The starting design is a helical minibinder of 84 residues, modelled against the strands and loops of a tail completion protein. Its structures and all the outcomes below are computer predictions, not measurements.

Target: MTYTDPVQVLRDAITRATGVKTVRVLQEGSLPDTWPLPLVHVYGVQSQDLDYERISSIAIDVYAKTPTGSGGVGAEALADQVADALAARPVVGASGWVDSVDVSSRLVVRDVYGVVEVVGLNVDATHRPTD

Starting design: SEIEEEIDKLAKILSKHYKVSEEKIRNLFYKVADIAKKRGMTLREFMRELRKMSQREIIEKFGVSKKDAEILMSGARIAPLVLN

Predicted structure:
Amino acid sequence: MTYTDPVQVLRDAITRATGVKTVRVLQEGSLPDTWPLPLVHVYGVQSQDLDYERISSIAIDVYAKTPTGSGGVGAEALADQVADALAARPVVGASGWVDSVDVSSRLVVRDVYGVVEVVGLNVDATHRPTD
Amino acid sequence: SEIEEEIDKLAKILSKHYKVSEEKIRNLFYKVADIAKKRGMTLREFMRELRKMSQREIIEKFGVSKKDAEILMSGARIAPLVLN
């Protein structure tokens, strides 16, 4: 029994919908000069196997510069775009598909050093074996 | 001192966000920092492990309220921006 990698599927779908870089592993470094913002971090938290499907808990952290003036896109707006992209049934990526994604919580931290916002989404991805 | 500076940075941001005193948030993160130290981990490394935990796991493992677990989760999510 082989399960599609739901983190990779979500990363594909997010990048396709938003054009924003996704990563599975954050590069540690000095801020804000070393981080290419906006950036979306997608990573697995845990999973639960049922009879014919897996429910994978995935965290999605959206990092963006605090909007200033016209034309800036903040982390909340980007997180809304992410959630919209993941509302499809199924969510399709280059590496496969996930039957559905449900957002279970949303955390917003504004004004990190007056320059960065972070929105954390916790989602549950329901997916089935591919064989 | 380095840990104190890191916790002060987190507390300042999270206090403003959650409208909870900086002191209460510092005390919460000192508990986490003590656990990290006992495991031979930096605060940043331990925060990375927290990002992989559910709210329920955090409540159970650290014996904290639902709200304090949420504060810890938010701290873990901004840690890459705040901690060195």

Helix 5 of the binder makes much of the contact. Its Arg77 forms a salt bridge with target Asp61, while Ile78, Pro80, Leu81 and Val82 rest on nonpolar and aromatic side chains. Helix 1 lies along the target from Val108 to Val112, and helix 3 meets target Glu28 and Tyr43.

Each mutant is compared with the reference, the best design so far. Replacements are always in the binder, and target residues are labelled as such.

## Mutant 1: positions 17 and 80

Replacing histidine 17 with phenylalanine and proline 80 with aspartate is predicted to be harmful. No reliable binding arrangement emerges. In the reference, His17 hydrogen-bonds to the backbone of target Val108, which a phenylalanine side chain cannot do. Pro80 lies against target Leu26 and Trp35, probably poor company for a charge. Either replacement could be responsible.

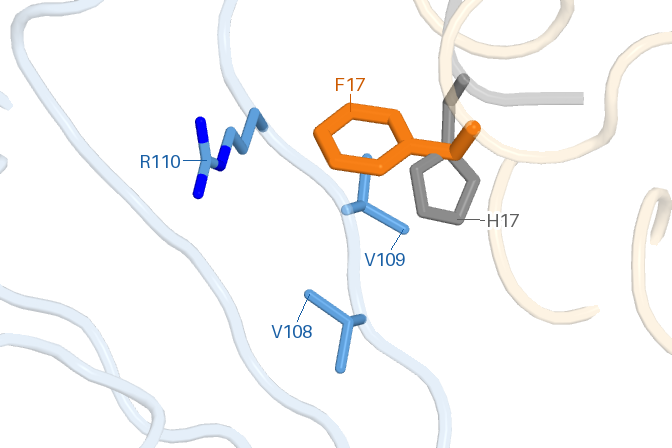
Histidine 17 to phenylalanine near target Val108, Val109 and Arg110, with the old side chain in gray, the new in orange and the target's residues in blue. The close-ups each come from a single predicted structure, whose polar contacts are dashed; the text follows the consensus of the predictions, so the two can differ.

## Mutant 2: positions 18 and 48

For tyrosine 18 to isoleucine with arginine 48 to glutamate, the predicted effect is negative. The model cannot place this binder with confidence. The original residues only graze the target, at Leu107 and Glu28 respectively, so lost contacts explain little. Glu48 may be repelled by target Glu28, or the binder's fold may need Tyr18.

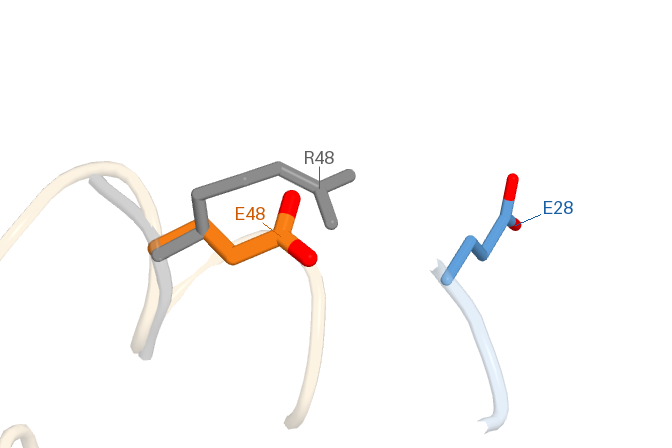
Arginine 48 to glutamate, shown with target Glu28.

## Mutant 3: positions 17 and 51

With histidine 17 to asparagine and arginine 51 to methionine, the modelled interaction gets much stronger. Asn17 keeps the contact with target Val109, gains one with target Arg110, and hydrogen-bonds to the backbone of Arg110 instead of Val108. A small amide is well suited to exposed backbone. Met51 lies against target Tyr43 as arginine did, perhaps covering the ring without the cost of burying a charge. The credit cannot be divided, and both replacements enter the reference.

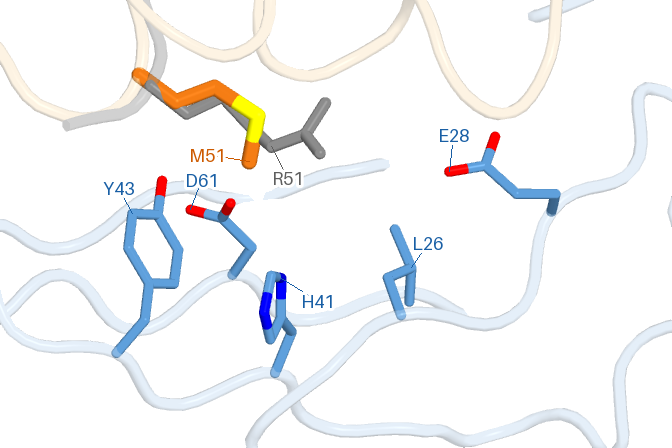
Arginine 51 to methionine among target Leu26, Glu28, His41, Tyr43 and Asp61.

## Mutant 4: positions 44 and 70

Arginine 44 to glutamate, together with glutamate 70 to isoleucine, is predicted to destabilize the complex greatly. The salt bridge from Arg44 to target Glu28 gives way to two neighboring negative charges, a likely penalty. Ile70, although hydrophobic, makes less contact with target Leu107 than glutamate did. A new backbone hydrogen bond from Val82 to target Tyr113 does not compensate.

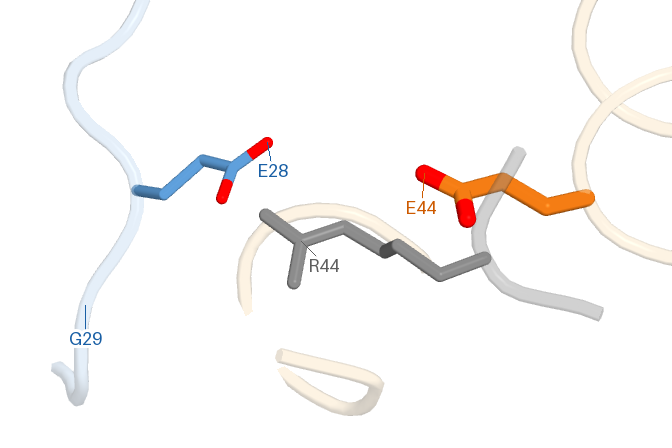
Arginine 44 to glutamate beside target Glu28 and Gly29.

## Mutant 5: positions 47 and 48

The combination of methionine 47 to glutamate and arginine 48 to asparagine is computed to be highly unfavorable. In the current reference, Arg48 forms a salt bridge with target Glu28, and the shorter, neutral asparagine loses it. Position 47 has no lasting target contact in either form, so any effect there is probably indirect, perhaps through the binder's fold.

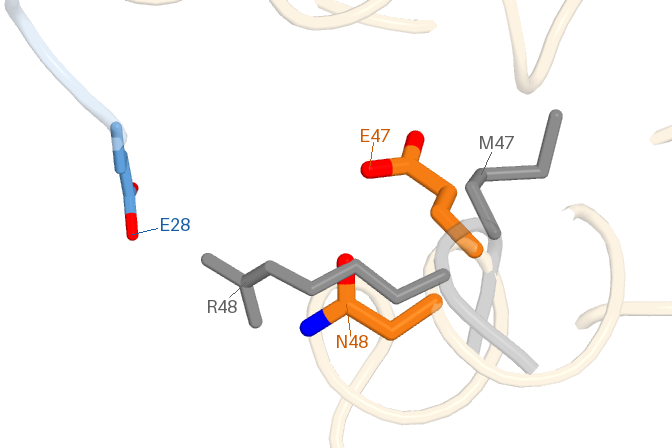
Arginine 48 to asparagine and methionine 47 to glutamate, shown with target Glu28.

## Mutant 6: positions 53 and 84

When methionine 53 goes to leucine and asparagine 84 to aspartate, the modelled interaction gets weaker. Position 53 only brushes target Val45 either way. Asn84 had a hydrogen bond to target Ser30, and aspartate, which lacks the amide's donor group, does not keep it. That loss may matter more than the contact Leu81 gains with target Pro32.

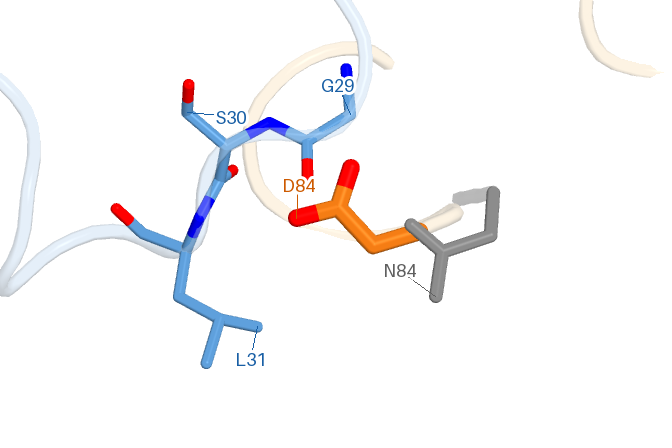
Asparagine 84 to aspartate next to target Gly29, Ser30 and Leu31.

## Mutant 7: positions 54 and 73

Serine 54 to leucine with methionine 73 to glutamine is predicted to be helpful. The small loop serine hardly reached target Val45, whereas leucine settles against both Val45 and target Gln46, plausibly burying more nonpolar surface. Gln73 retains methionine's contact with target Leu107. Elsewhere, Glu57 gains a hydrogen bond to target Gln46, Asn17 adds one to the backbone of target Val108, and Ile78 reaches target Val112. This mutant becomes the reference.

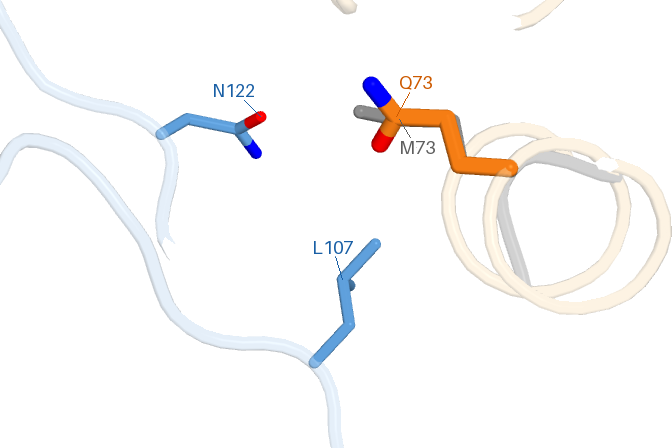
Methionine 73 to glutamine, shown with target Leu107 and Asn122.

## Mutant 8: positions 48 and 70

Changing arginine 48 to tyrosine and glutamate 70 to glutamine has a negative predicted effect. Gln70 still lies against target Leu107, but Tyr48 gives up the salt bridge to target Glu28 and finds no substitute. Contacts shift elsewhere too, with the hydrogen bonds to target Val108 and Gln46 disappearing. Every mutant that removes Arg48 has fared worse, which suggests its charge is useful, although each carries another replacement.

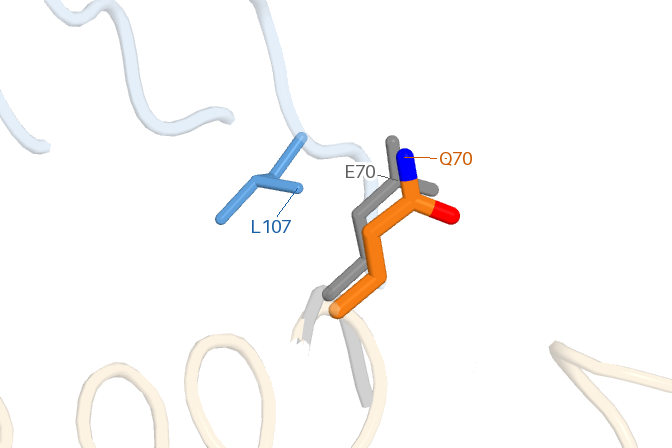
Glutamate 70 to glutamine beside target Leu107.

## Mutant 9: positions 17 and 73

Asparagine 17 to isoleucine plus glutamine 73 to histidine is predicted to be very harmful. The binder's position becomes uncertain. An isoleucine side chain cannot supply the hydrogen bonds that Asn17 makes to the backbone of target Val108 and Arg110. A rigid histidine ring may also fit target Leu107 less well than a flexible chain.

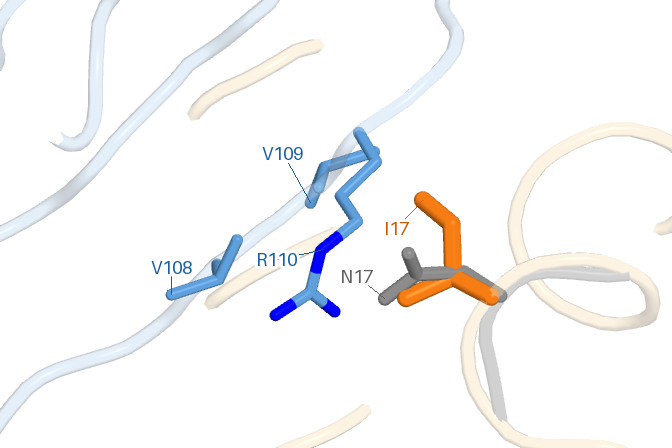
Asparagine 17 to isoleucine, overlaid on the reference structure near target Val108, Val109 and Arg110.

## Mutant 10: positions 52 and 81

Lysine 52 to tyrosine and leucine 81 to isoleucine are together predicted to be harmless, with no clear gain. Lys52 only skimmed target Val45, while tyrosine rests against target Tyr43. Ile81 stays in the hydrophobic patch of target Trp35, Tyr63, Val112 and Val116, trading target Pro32 for Leu31. Both replacements may be neutral, or they may cancel. The reference is unchanged.

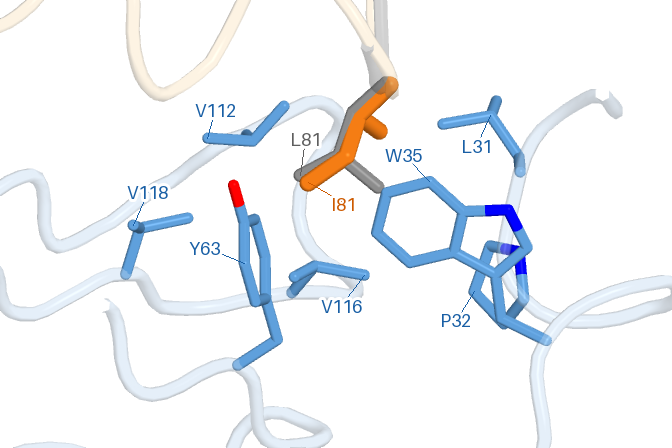
Leucine 81 to isoleucine among target Leu31, Pro32, Trp35, Tyr63, Val112, Val116 and Val118.

## Mutant 11: positions 44 and 78

Arginine 44 to lysine, paired with isoleucine 78 to leucine, is computed to be unfavorable. Lysine preserves the salt bridge with target Glu28. Ile78 nestled among target Val109, Val112 and Val118, but leucine keeps only a faint contact with Val112. Helix 1 also loses contacts, including the salt bridge from Lys16 to target Asp111. The likelier cause is position 78, where moving a branch along the side chain seems to spoil the fit.

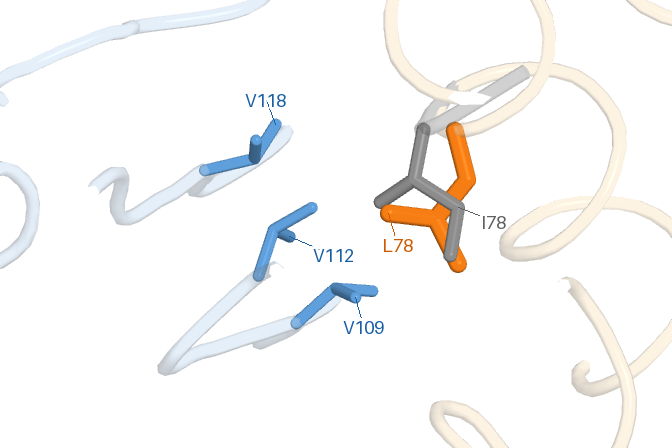
Isoleucine 78 to leucine, shown with target Val109, Val112 and Val118.

## Mutant 12: positions 17 and 81

Replacing asparagine 17 with glutamate and leucine 81 with lysine is predicted to destabilize the complex severely. No dependable docking is found. Lysine would bring a charge into the hydrophobic patch that holds Leu81. Glutamate, normally unable to donate a hydrogen bond, would be a poor partner for the target's backbone carbonyls. Either problem might suffice.

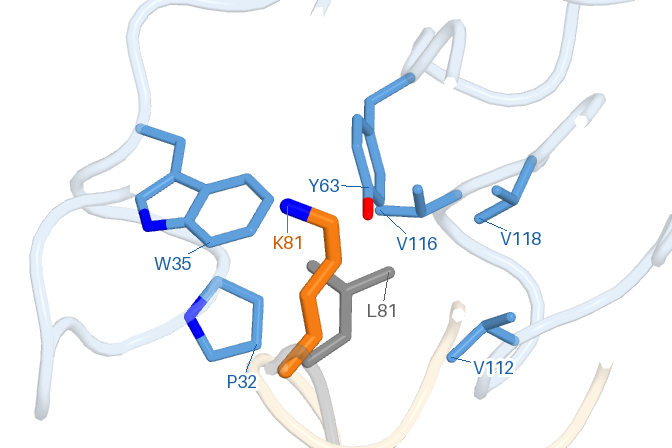
Leucine 81 to lysine, overlaid on the reference structure among target Pro32, Trp35, Tyr63, Val112, Val116 and Val118.

## Mutant 13: positions 52 and 73

For lysine 52 to tyrosine with glutamine 73 to methionine, the predicted effect is positive. Tyr52 again meets target Tyr43, and the restored Met73 offers target Leu107 a more hydrophobic partner. Arg77 gains a hydrogen bond to target Tyr43, while contacts with target Gly120, Val112 and Pro32 loosen. Since Tyr52 also appeared in the neutral mutant 10, either Met73 helps here or Ile81 masked a benefit there. Both replacements are carried forward.

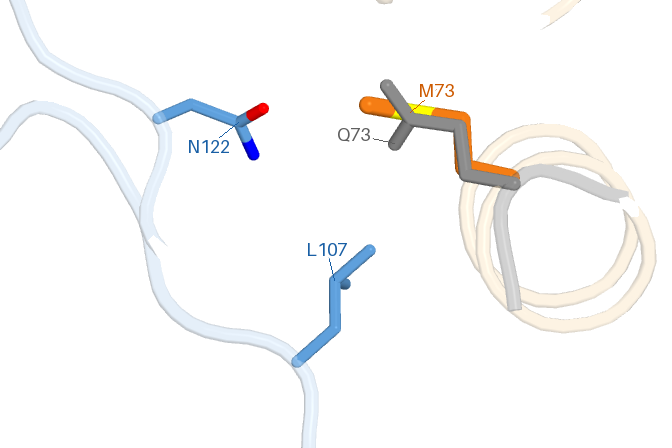
Glutamine 73 to methionine, shown with target Leu107 and Asn122.

## Mutant 14: positions 5 and 44

The modelled interaction gets stronger with glutamate 5 to lysine and arginine 44 to lysine. Position 5 has no persistent target contact, and Lys44 keeps the salt bridge to target Glu28. Leu54 regains contact with target Val45, while Ile78 loses target Val118. These small shifts do not explain the gain. The result does show that lysine can serve at position 44, adding to the suspicion of Leu78 in mutant 11. Both lysines join the reference.

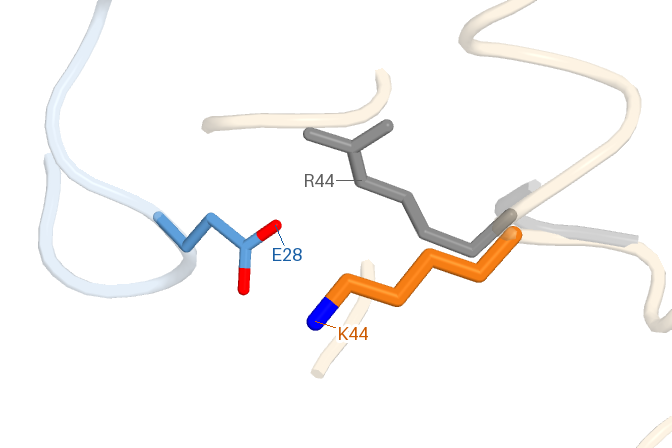
Arginine 44 to lysine beside target Glu28.

## Mutant 15: positions 73 and 82

Methionine 73 to threonine with valine 82 to histidine is computed to be strongly unfavorable. The model no longer settles on a convincing complex. Met73 rested against target Leu107, and Val82 against target Tyr113. Threonine may be too short for the first contact, and histidine too bulky or polar for the second.

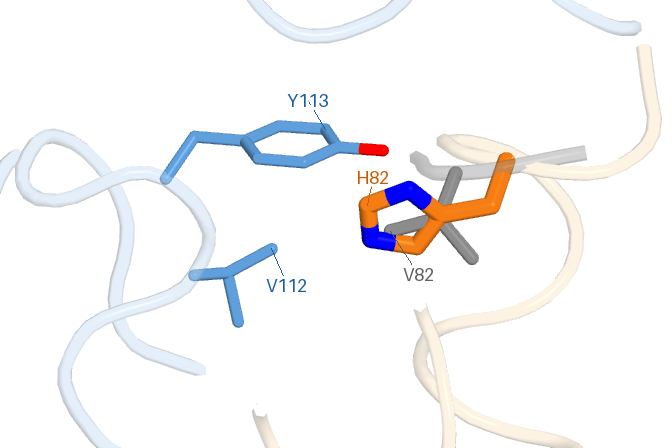
Valine 82 to histidine, overlaid on the reference structure near target Val112 and Tyr113.

## Mutant 16: positions 51 and 74

With methionine 51 to leucine and serine 74 to methionine, the modelled interaction gets much weaker. The contacts do not account for this. Leu51 still touches target Tyr43, and Met74 presses against target Leu107 and Val109, which serine scarcely reached. Methionine might crowd this spot, or branched leucine might sit less well on the tyrosine ring. More contact need not mean better predicted binding.

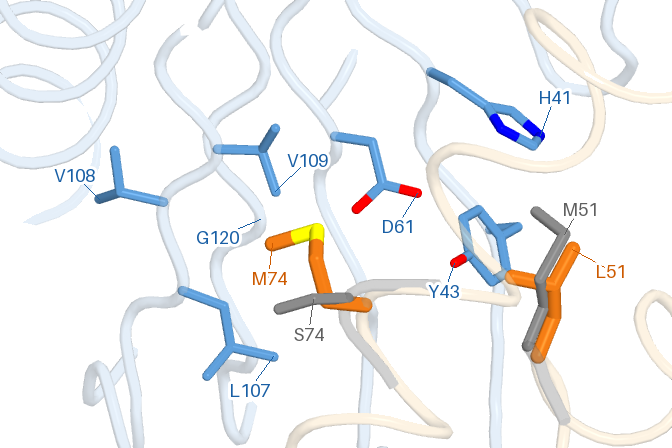
Serine 74 to methionine and methionine 51 to leucine, with target residues including Tyr43, Leu107 and Val109.

## Mutant 17: positions 51 and 83

Methionine 51 to tyrosine, combined with leucine 83 to asparagine, is predicted to be highly harmful. The binder cannot be positioned reliably. A broad, rigid ring may not fit where methionine lay against target Tyr43. Leu83 has no regular target contact, but it could support the binder's own structure.

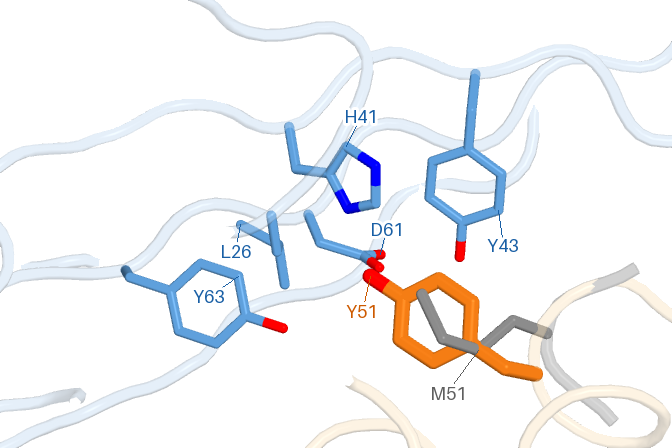
Methionine 51 to tyrosine, overlaid on the reference structure among target Leu26, His41, Tyr43, Asp61 and Tyr63.

## The resulting design

The best design is mutant 14, with a confidently modelled interface and much better predicted binding than the start. It differs from the start by Lys5, Asn17, Lys44, Met51, Tyr52 and Leu54.

Best design: SEIEKEIDKLAKILSKNYKVSEEKIRNLFYKVADIAKKRGMTLKEFMRELMYMLQREIIEKFGVSKKDAEILMSGARIAPLVLN

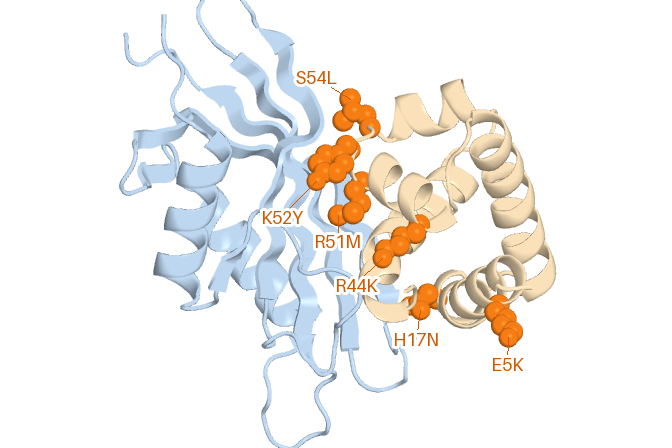
The whole final complex, with the target in pale blue, the binder in pale orange and the side chains that differ from the start as orange spheres.

Because replacements came in pairs, preferences at single positions are inferences. The predictions favor a hydrophobic face on helix 5: isoleucine at 78 against target Val109, leucine or isoleucine at 81 against target Tyr63, Val112 and Val116, and Pro80 and Val82 against target Leu26 and Tyr113. A long, flexible side chain at 73 suits target Leu107. Arg77, paired with target Asp61, appears central but was never varied.

Around this face, the predictions favor asparagine at 17 to hydrogen-bond with the target backbone, and positive charges at 44 and 48 facing target Glu28. They also favor methionine at 51, accompanied by tyrosine at 52, over target Tyr43, and leucine at 54 against target Val45 and Gln46.

They argue against charges at 80 or 81, acidic residues facing target Glu28, and hydrophobic or acidic side chains at 17. Leucine at 78, extra bulk at 74, and branched or aromatic residues at 51 are also suspect, so a hydrophobic side chain seems to need the right shape as well.